The target is chorismate mutase from Mesoaciditogaceae: MKSLKAIRGAIFVDEDTPEEIKRRTLQLMEKIYTANSMGDEEVVAVVFSVTKGIRSFNPATAFRESGHDLPLMCLQEADFEGAPLMVVRVMILANSEKSVNVYENGALSLKNGGRK

The starting antibody Fv, with heavy (HC) and light (LC) chains each numbered sequentially: VH: QVQLTESGPGLVAPSQSLSITCTVSGFSLSEYEVHWVRQPPGKGLEWLVVIWEDGDTYYNSALKSRLSISKDNSKSQVFLKMNSLQTDDTAMYYCARGLDDYYWGQGTTLTVSS VL: DIELTQSPATLSVTPGDSVSLSCRASQSLYFFLHWYQQKSHESPRLLIKYKDFLESGIPSRFSGSGSGTDFTLSINSVETEDFGMYFCQQTLKFPFTFGGGTKLEIK

Predicted structure:
Amino acid sequence: MKSLKAIRGAIFVDEDTPEEIKRRTLQLMEKIYTANSMGDEEVVAVVFSVTKGIRSFNPATAFRESGHDLPLMCLQEADFEGAPLMVVRVMILANSEKSVNVYENGALSLKNGGRK
Amino acid sequence: QVQLTESGPGLVAPSQSLSITCTVSGFSLSEYEVHWVRQPPGKGLEWLVVIWEDGDTYYNSALKSRLSISKDNSKSQVFLKMNSLQTDDTAMYYCARGLDDYYWGQGTTLTVSS
Amino acid sequence: DIELTQSPATLSVTPGDSVSLSCRASQSLYFFLHWYQQKSHESPRLLIKYKDFLESGIPSRFSGSGSGTDFTLSINSVETEDFGMYFCQQTLKFPFTFGGGTKLEIK
Repeated sequence: MKSLKAIRGAIFVDEDTPEEIKRRTLQLMEKIYTANSMGDEEVVAVVFSVTKGIRSFNPATAFRESGHDLPLMCLQEADFEGAPLMVVRVMILANSEKSVNVYENGALSLKNGGRK
Repeated sequence: QVQLTESGPGLVAPSQSLSITCTVSGFSLSEYEVHWVRQPPGKGLEWLVVIWEDGDTYYNSALKSRLSISKDNSKSQVFLKMNSLQTDDTAMYYCARGLDDYYWGQGTTLTVSS
Repeated sequence: DIELTQSPATLSVTPGDSVSLSCRASQSLYFFLHWYQQKSHESPRLLIKYKDFLESGIPSRFSGSGSGTDFTLSINSVETEDFGMYFCQQTLKFPFTFGGGTKLEIK
């Protein structure tokens, strides 16, 4: 049975450029959707965040421009010592049977396991 | 560098079972999902199954009753089994790594013939 | 399952021609449509991801476009190495599915 879940994800971006940020955002969302067998109809809201190193493009805009008509927000992460600089994170509120969190392009290190 | 290599029996008789192994290097199966895809001779591609890093699976429903997938992370191997083989299961079988850089093996041919 | 219909099945051209290959989906795919090339006796090769993102090492004469259910792979000035099969693939929903392919051949 589907129930409301908070599904999390993160991806490192290699450069602060609009194309790289859009590509990595779509990569992250593709894996979240497939790993959780979901589509837009199950999604209640999507909240992105970016670390300080990301300034050239908004991940929420990248996702909206791909054709998704969902409640979206993008936040700036707090800037503290040792924080990574080039990370897009997402939290998705969705009605799902699963709650598989996704870590891409090095972001597995942010889940206490390391990238891979 | 990322590599995937398929190995299998080559030729099997109808009604028997297939077991194919995908051996991976350059990445850990505890961190990436692996897919299986097949291609009958001269035809298109058919996606079969995925096994996720945590061992969860999703099967193509058309073949689910005959397929099973498993893996051994310590051996860097993924195993595909298919029961009740028929001649139309003759195909090239590929394993491939997930979505961030889609890496394919070279494939292994299965022929199902009397 | 999401059905992908590719057209034409075969496209005969002369090197230097510009061509467009069509992929039509049975439902909206957003950006979750990808293009592969497959030459004789080879594994499929990813050309374009997410509708229009050209993969590293793929010549710029390849481009993707489209939206919703209609997608196009374009090759500007076909070269002899471009002849072969082209497949689209969707990754929106399981089971992942591929189109039937378009064969690009020399006229």

Every structure and outcome described here is a computed prediction, not an experimental measurement.

The first candidate combines HC D100→R and LC Y50→K. HC D100 touches target Q27 near the like-charged E104, while LC Y50 lies against target L26, Q27 and E30, hydrogen-bonding to E30. With these replacements, the binder is expected to bind far less tightly, so the start remains the running best. No reliable pose emerges. Losing the tyrosine's contacts is a plausible cause, but either replacement could be responsible.

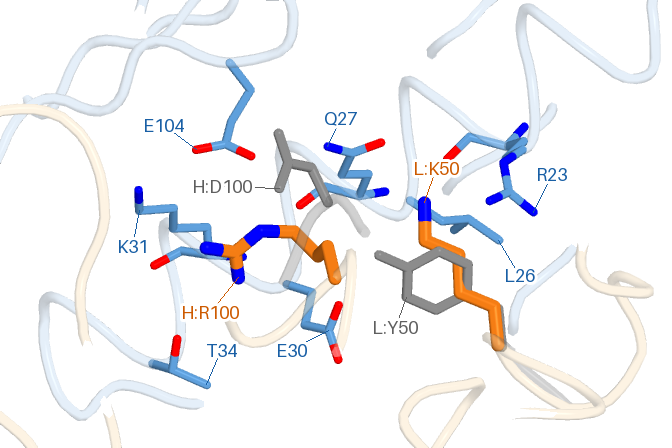
HC D100→R and LC Y50→K overlaid on the earlier pose near target Q27, E30 and E104, with old side chains gray, new ones orange and target residues blue. Each close-up shows one of several predicted models, with close polar atoms joined by dashes; the discussion ignores those that don't recur across predictions.

Next comes LC L92→Y, where leucine only grazes target Y33, T34 and M38. The predicted consequence for complex formation is a large gain, and this becomes the running best. The tyrosine rests against target Y33 and G39 and hydrogen-bonds to the D40 backbone. Its longer, hydroxyl-tipped side chain probably anchors a patch that leucine can hardly reach.

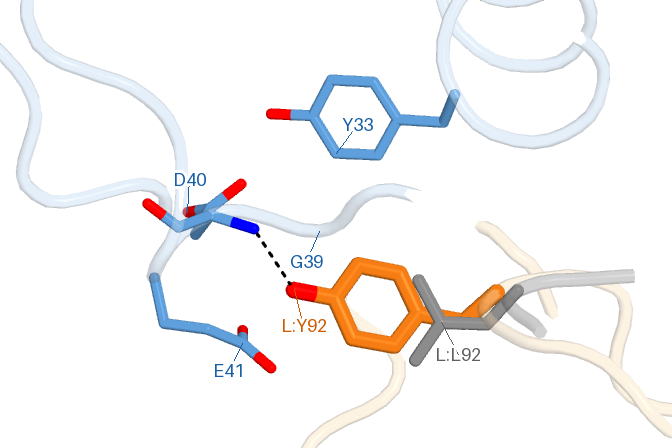
LC L92→Y beside target Y33, G39 and D40.

HC E53→D and HC D100→Y come together. HC E53 has no lasting target contact, while HC D100 hydrogen-bonds to target Q27. For this binder, modelled association is on par with the running best, which stays. HC D53 remains unengaged, and HC Y100 leans on target E30 and K31. New packing may roughly offset the lost hydrogen bond.

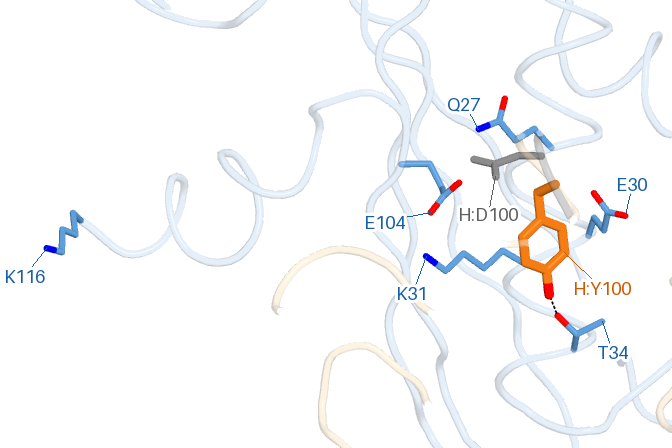
HC D100→Y near target Q27, E30, K31 and E104.

HC D54→Q alters a residue with no stable partner on the target. Taken on its own, it appears binding-neutral in the prediction and is not kept. Glutamine only brushes target V100, and HC D56 loses its salt bridge to target K98. This edge of the interface seems to tolerate small rearrangements.

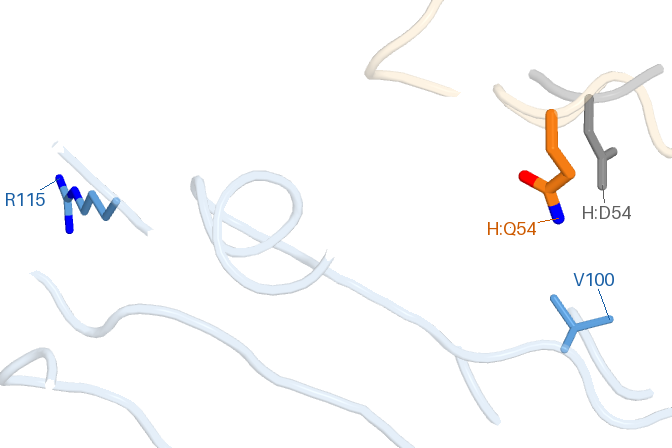
HC D54→Q with target V100 and R115.

LC Y30→P replaces a tyrosine that hydrogen-bonds to target D40 and also touches S66, G67 and H68. For binding, this is predicted to be inconsequential, and tyrosine stays. Proline retains target G67 and H68, while LC F31 gains M29, E30 and F63 on the target, and LC T91 stops packing against target E30. The neighboring phenylalanine may compensate for the missing tyrosine.

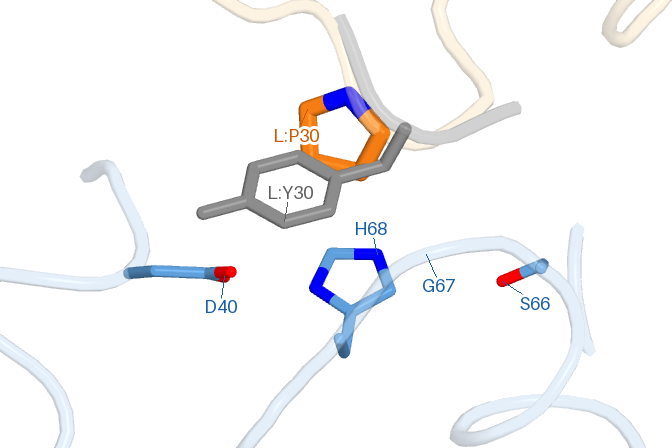
LC Y30→P alongside target D40, S66, G67 and H68.

Another candidate pairs HC W52→G with LC Y92→H. The tryptophan covers target T34 and A35, and the tyrosine holds target Y33, G39 and the D40 backbone. With both replaced, the binder is expected to bind much less tightly, and neither change is kept. The complex cannot be modelled confidently. Glycine removes a broad packing surface and histidine is shorter than tyrosine, so both could contribute.

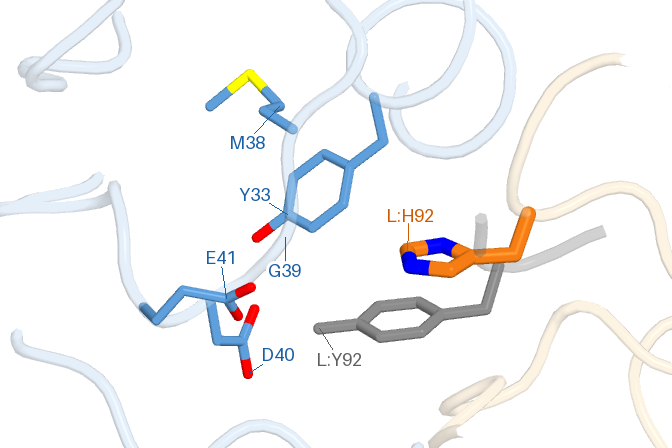
LC Y92→H with target Y33, G39 and D40.

LC Y92→R changes only the tyrosine at target Y33, G39 and D40. The computed effect on complex formation is a large loss, so tyrosine remains. Arginine forms a salt bridge with target E41, and LC F31 and F32 gain some packing, but LC Y30 loses its hydrogen bond to target D40 and HC W52 leaves target T34. An exposed charge pair apparently cannot substitute for the ring's fit and backbone hydrogen bond.

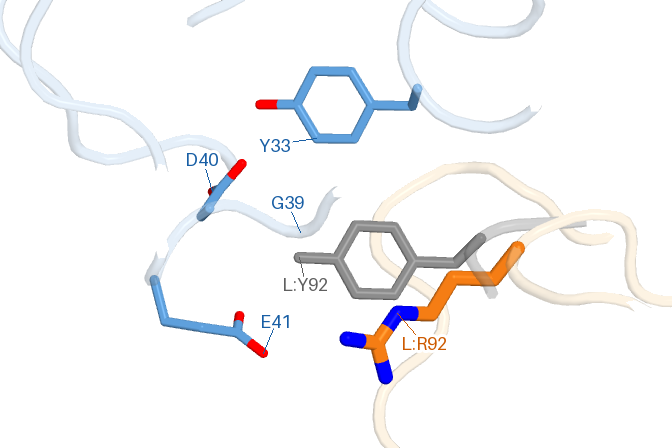
LC Y92→R near target Y33, D40 and E41.

HC E53→P accompanies LC Y30→T. The glutamate has no persistent contact, whereas the tyrosine spans target D40, S66, G67 and H68. Predicted association is disfavored relative to the running best, and the pair is dropped. Proline stays unengaged, threonine hydrogen-bonds to target H68, and LC Y92 loses its packing against target G39. Since proline is tolerated at LC 30, losing the aromatic ring is an insufficient explanation. Disturbing LC Y92 or stiffening the HC loop may matter more.

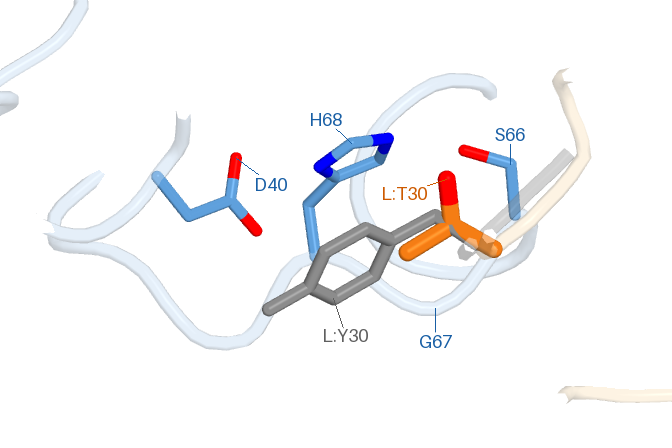
LC Y30→T beside target D40, S66 and H68.

HC D54→E and HC Y58→N change an unengaged aspartate and a tyrosine that skims target S37. For binding, the pair is predicted to be beneficial, and both enter the running best. Asparagine hydrogen-bonds to target S37, while glutamate has no steady partner in this model. LC F31 adds target M29, E30 and F63, although LC Y30 loses its hydrogen bond to target D40. A compact amide may suit the target's serine better than a bulky ring, but its contribution is not isolated.

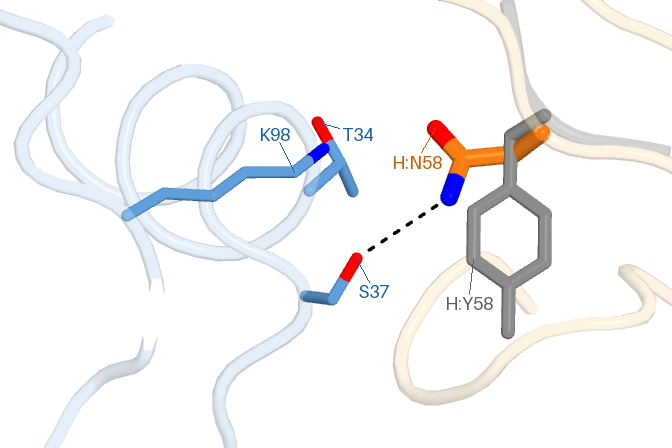
HC Y58→N near target T34, S37 and K98.

LC Y30→P now joins LC Y92→L. The former tyrosine touches target D40, G67 and H68, and the latter Y33, G39 and the D40 backbone. With this pair, far weaker binding is expected, and the running best stands. Proline meets target S66 and G67, leucine finds no stable contact, and HC D100 releases target Q27. The earlier single replacements point to the loss of LC Y92 as the main cause.

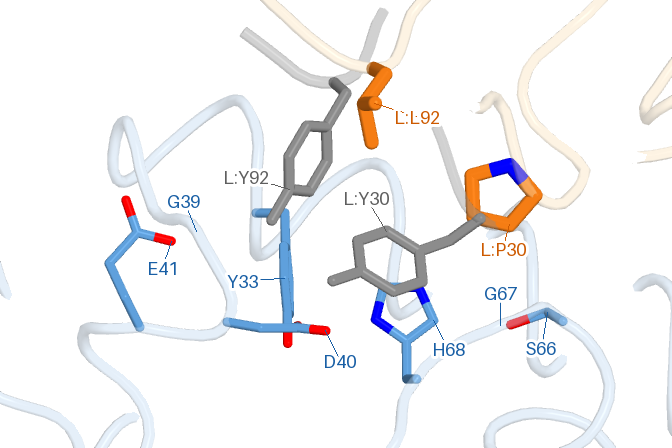
LC Y30→P and LC Y92→L with target Y33, G39, D40, S66 and G67.

LC Y50→I and LC F53→Q replace rings along a target helix: tyrosine at target L26, Q27 and E30, and phenylalanine at E19, K22 and R23. Complex formation suffers a large predicted loss, and both are discarded. Isoleucine keeps target L26 and Q27 but cannot hydrogen-bond to E30, while glutamine keeps only target R23. The missing hydroxyl and reduced helix coverage probably outweigh a new hydrogen bond from HC N58 to target K98.

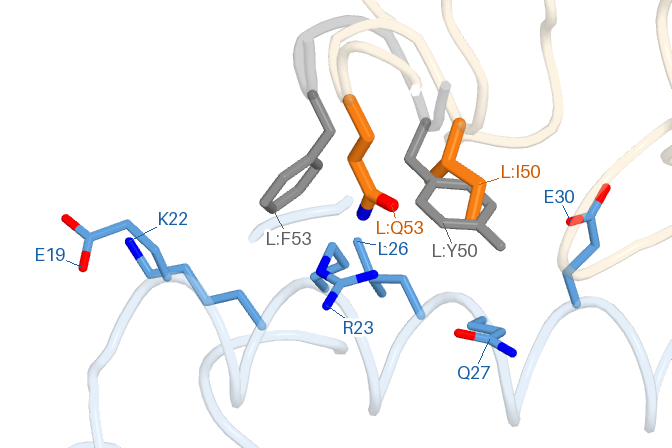
LC Y50→I and LC F53→Q along target E19, K22, R23, L26, Q27 and E30.

LC F53→L exchanges the ring on target E19, K22 and R23 for a smaller hydrophobic group. By itself, it appears to disfavor binding in the model, so phenylalanine stays. Leucine retains target K22 and R23 but misses E19, while LC D52 gains a salt bridge to target K22. Charged side chains have nonpolar stems, which a broad ring probably covers better.

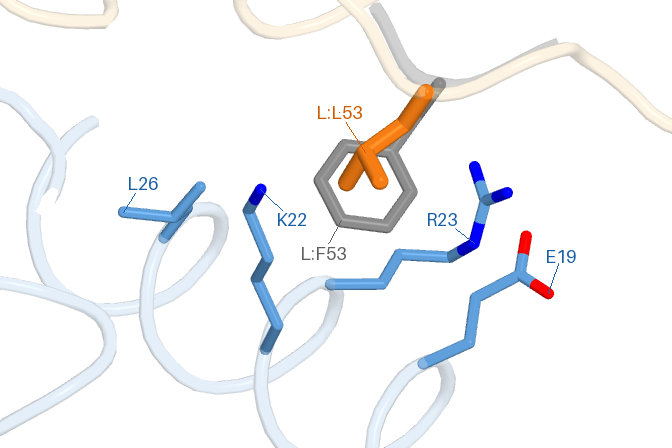
LC F53→L beside target E19, K22 and R23.

HC D100→S comes with LC L33→F. The aspartate hydrogen-bonds to target Q27 near E104, and the leucine has no lasting target contact. The pair is predicted to benefit binding and joins the running best. Serine just grazes target E30 and phenylalanine stays off the target, so new contacts do not explain the gain. Relief of repulsion from target E104 may help, although the candidates with tyrosine or arginine here also remove the acid without improving. LC F33 might instead help by shaping its loop.

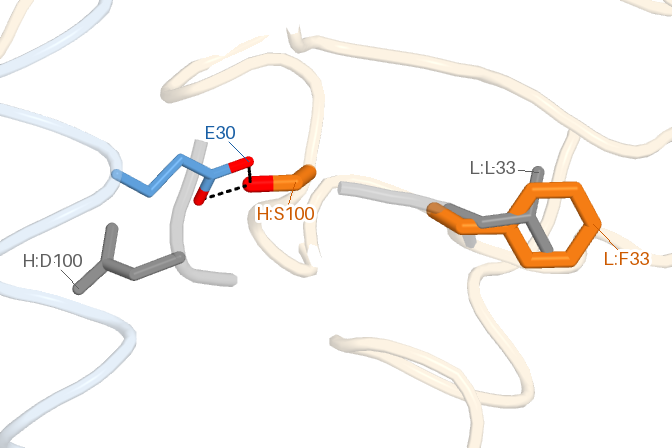
HC D100→S and LC L33→F with target E30, the old binder overlaid on the new pose.

LC F96→G removes a ring resting on target T34. With glycine, the binder is expected to bind less tightly, and the replacement is dropped. Glycine makes no stable contact, and LC F94, HC D56 and HC N58 lose their interactions with target T34, K98 and S37, respectively. The ring probably supports neighboring loops as well as touching the target.

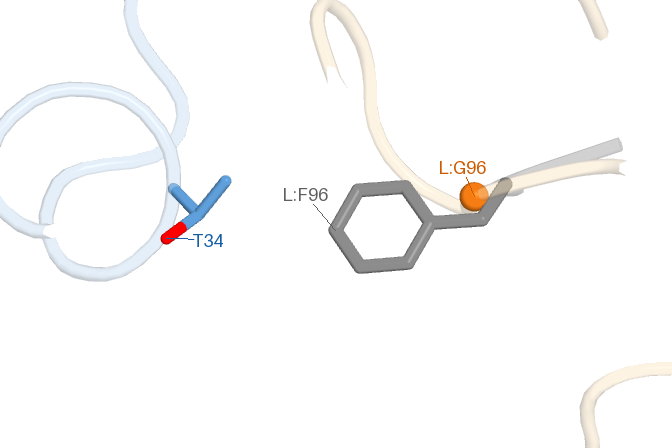
LC F96→G next to target T34.

LC E55→G affects a glutamate without a steady target partner. The prediction for complex formation shows essentially no difference, leaving the running best unchanged. Glycine is likewise unengaged, and LC K49 no longer sits near the like-charged target R23. Any electrostatic relief seems small or offset by added flexibility.

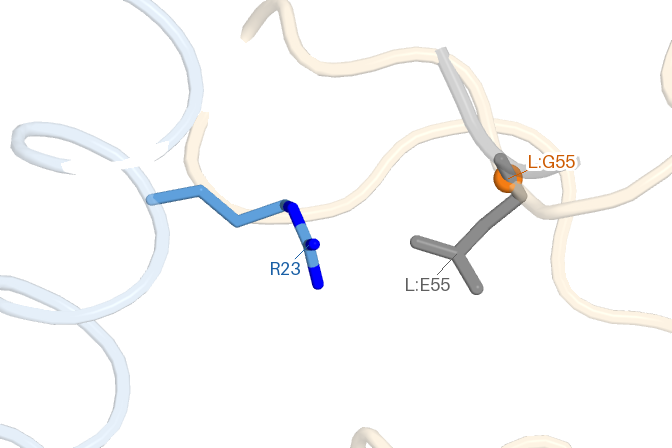
LC E55→G with target R23.

The overall best carries HC D54→E, HC Y58→N, HC D100→S, LC L33→F and LC L92→Y, and is predicted to bind far better than the start: VH: QVQLTESGPGLVAPSQSLSITCTVSGFSLSEYEVHWVRQPPGKGLEWLVVIWEEGDTNYNSALKSRLSISKDNSKSQVFLKMNSLQTDDTAMYYCARGLSDYYWGQGTTLTVSS VL: DIELTQSPATLSVTPGDSVSLSCRASQSLYFFFHWYQQKSHESPRLLIKYKDFLESGIPSRFSGSGSGTDFTLSINSVETEDFGMYFCQQTYKFPFTFGGGTKLEIK

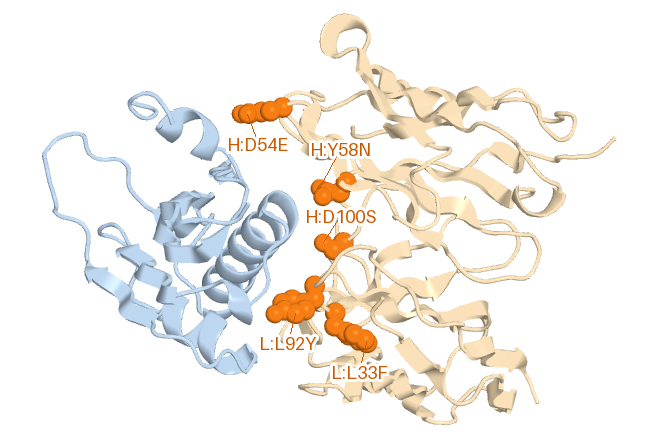
The final complex, with the target pale blue, the binder pale orange and side chains that differ from the start as orange spheres.

The predictions favor aromatic coverage of the target's helices, secured by hydrogen bonds. The clearest preference is tyrosine at LC 92, reaching target Y33, G39 and the D40 backbone. Phenylalanine is favored at LC 53, over target E19, K22 and R23, and at LC 96, against target T34. LC Y50, which joins LC H34 and T91 in hydrogen-bonding to target E30, and HC W52 on target T34 and A35 also look worth keeping, though that evidence comes from paired replacements.

Around these rings, the models favor compact polar residues at HC 58 and HC 100, each adopted alongside another replacement. In the final model, HC E33 and E53 pair with target K31, HC E54 with target K111, and HC D56 with target K98, though the value of each salt bridge is uncertain. LC 30 tolerates proline and LC 55 glycine. Above all, the predictions argue against shrinking the key aromatics or trading them for charged side chains, even when a new salt bridge results.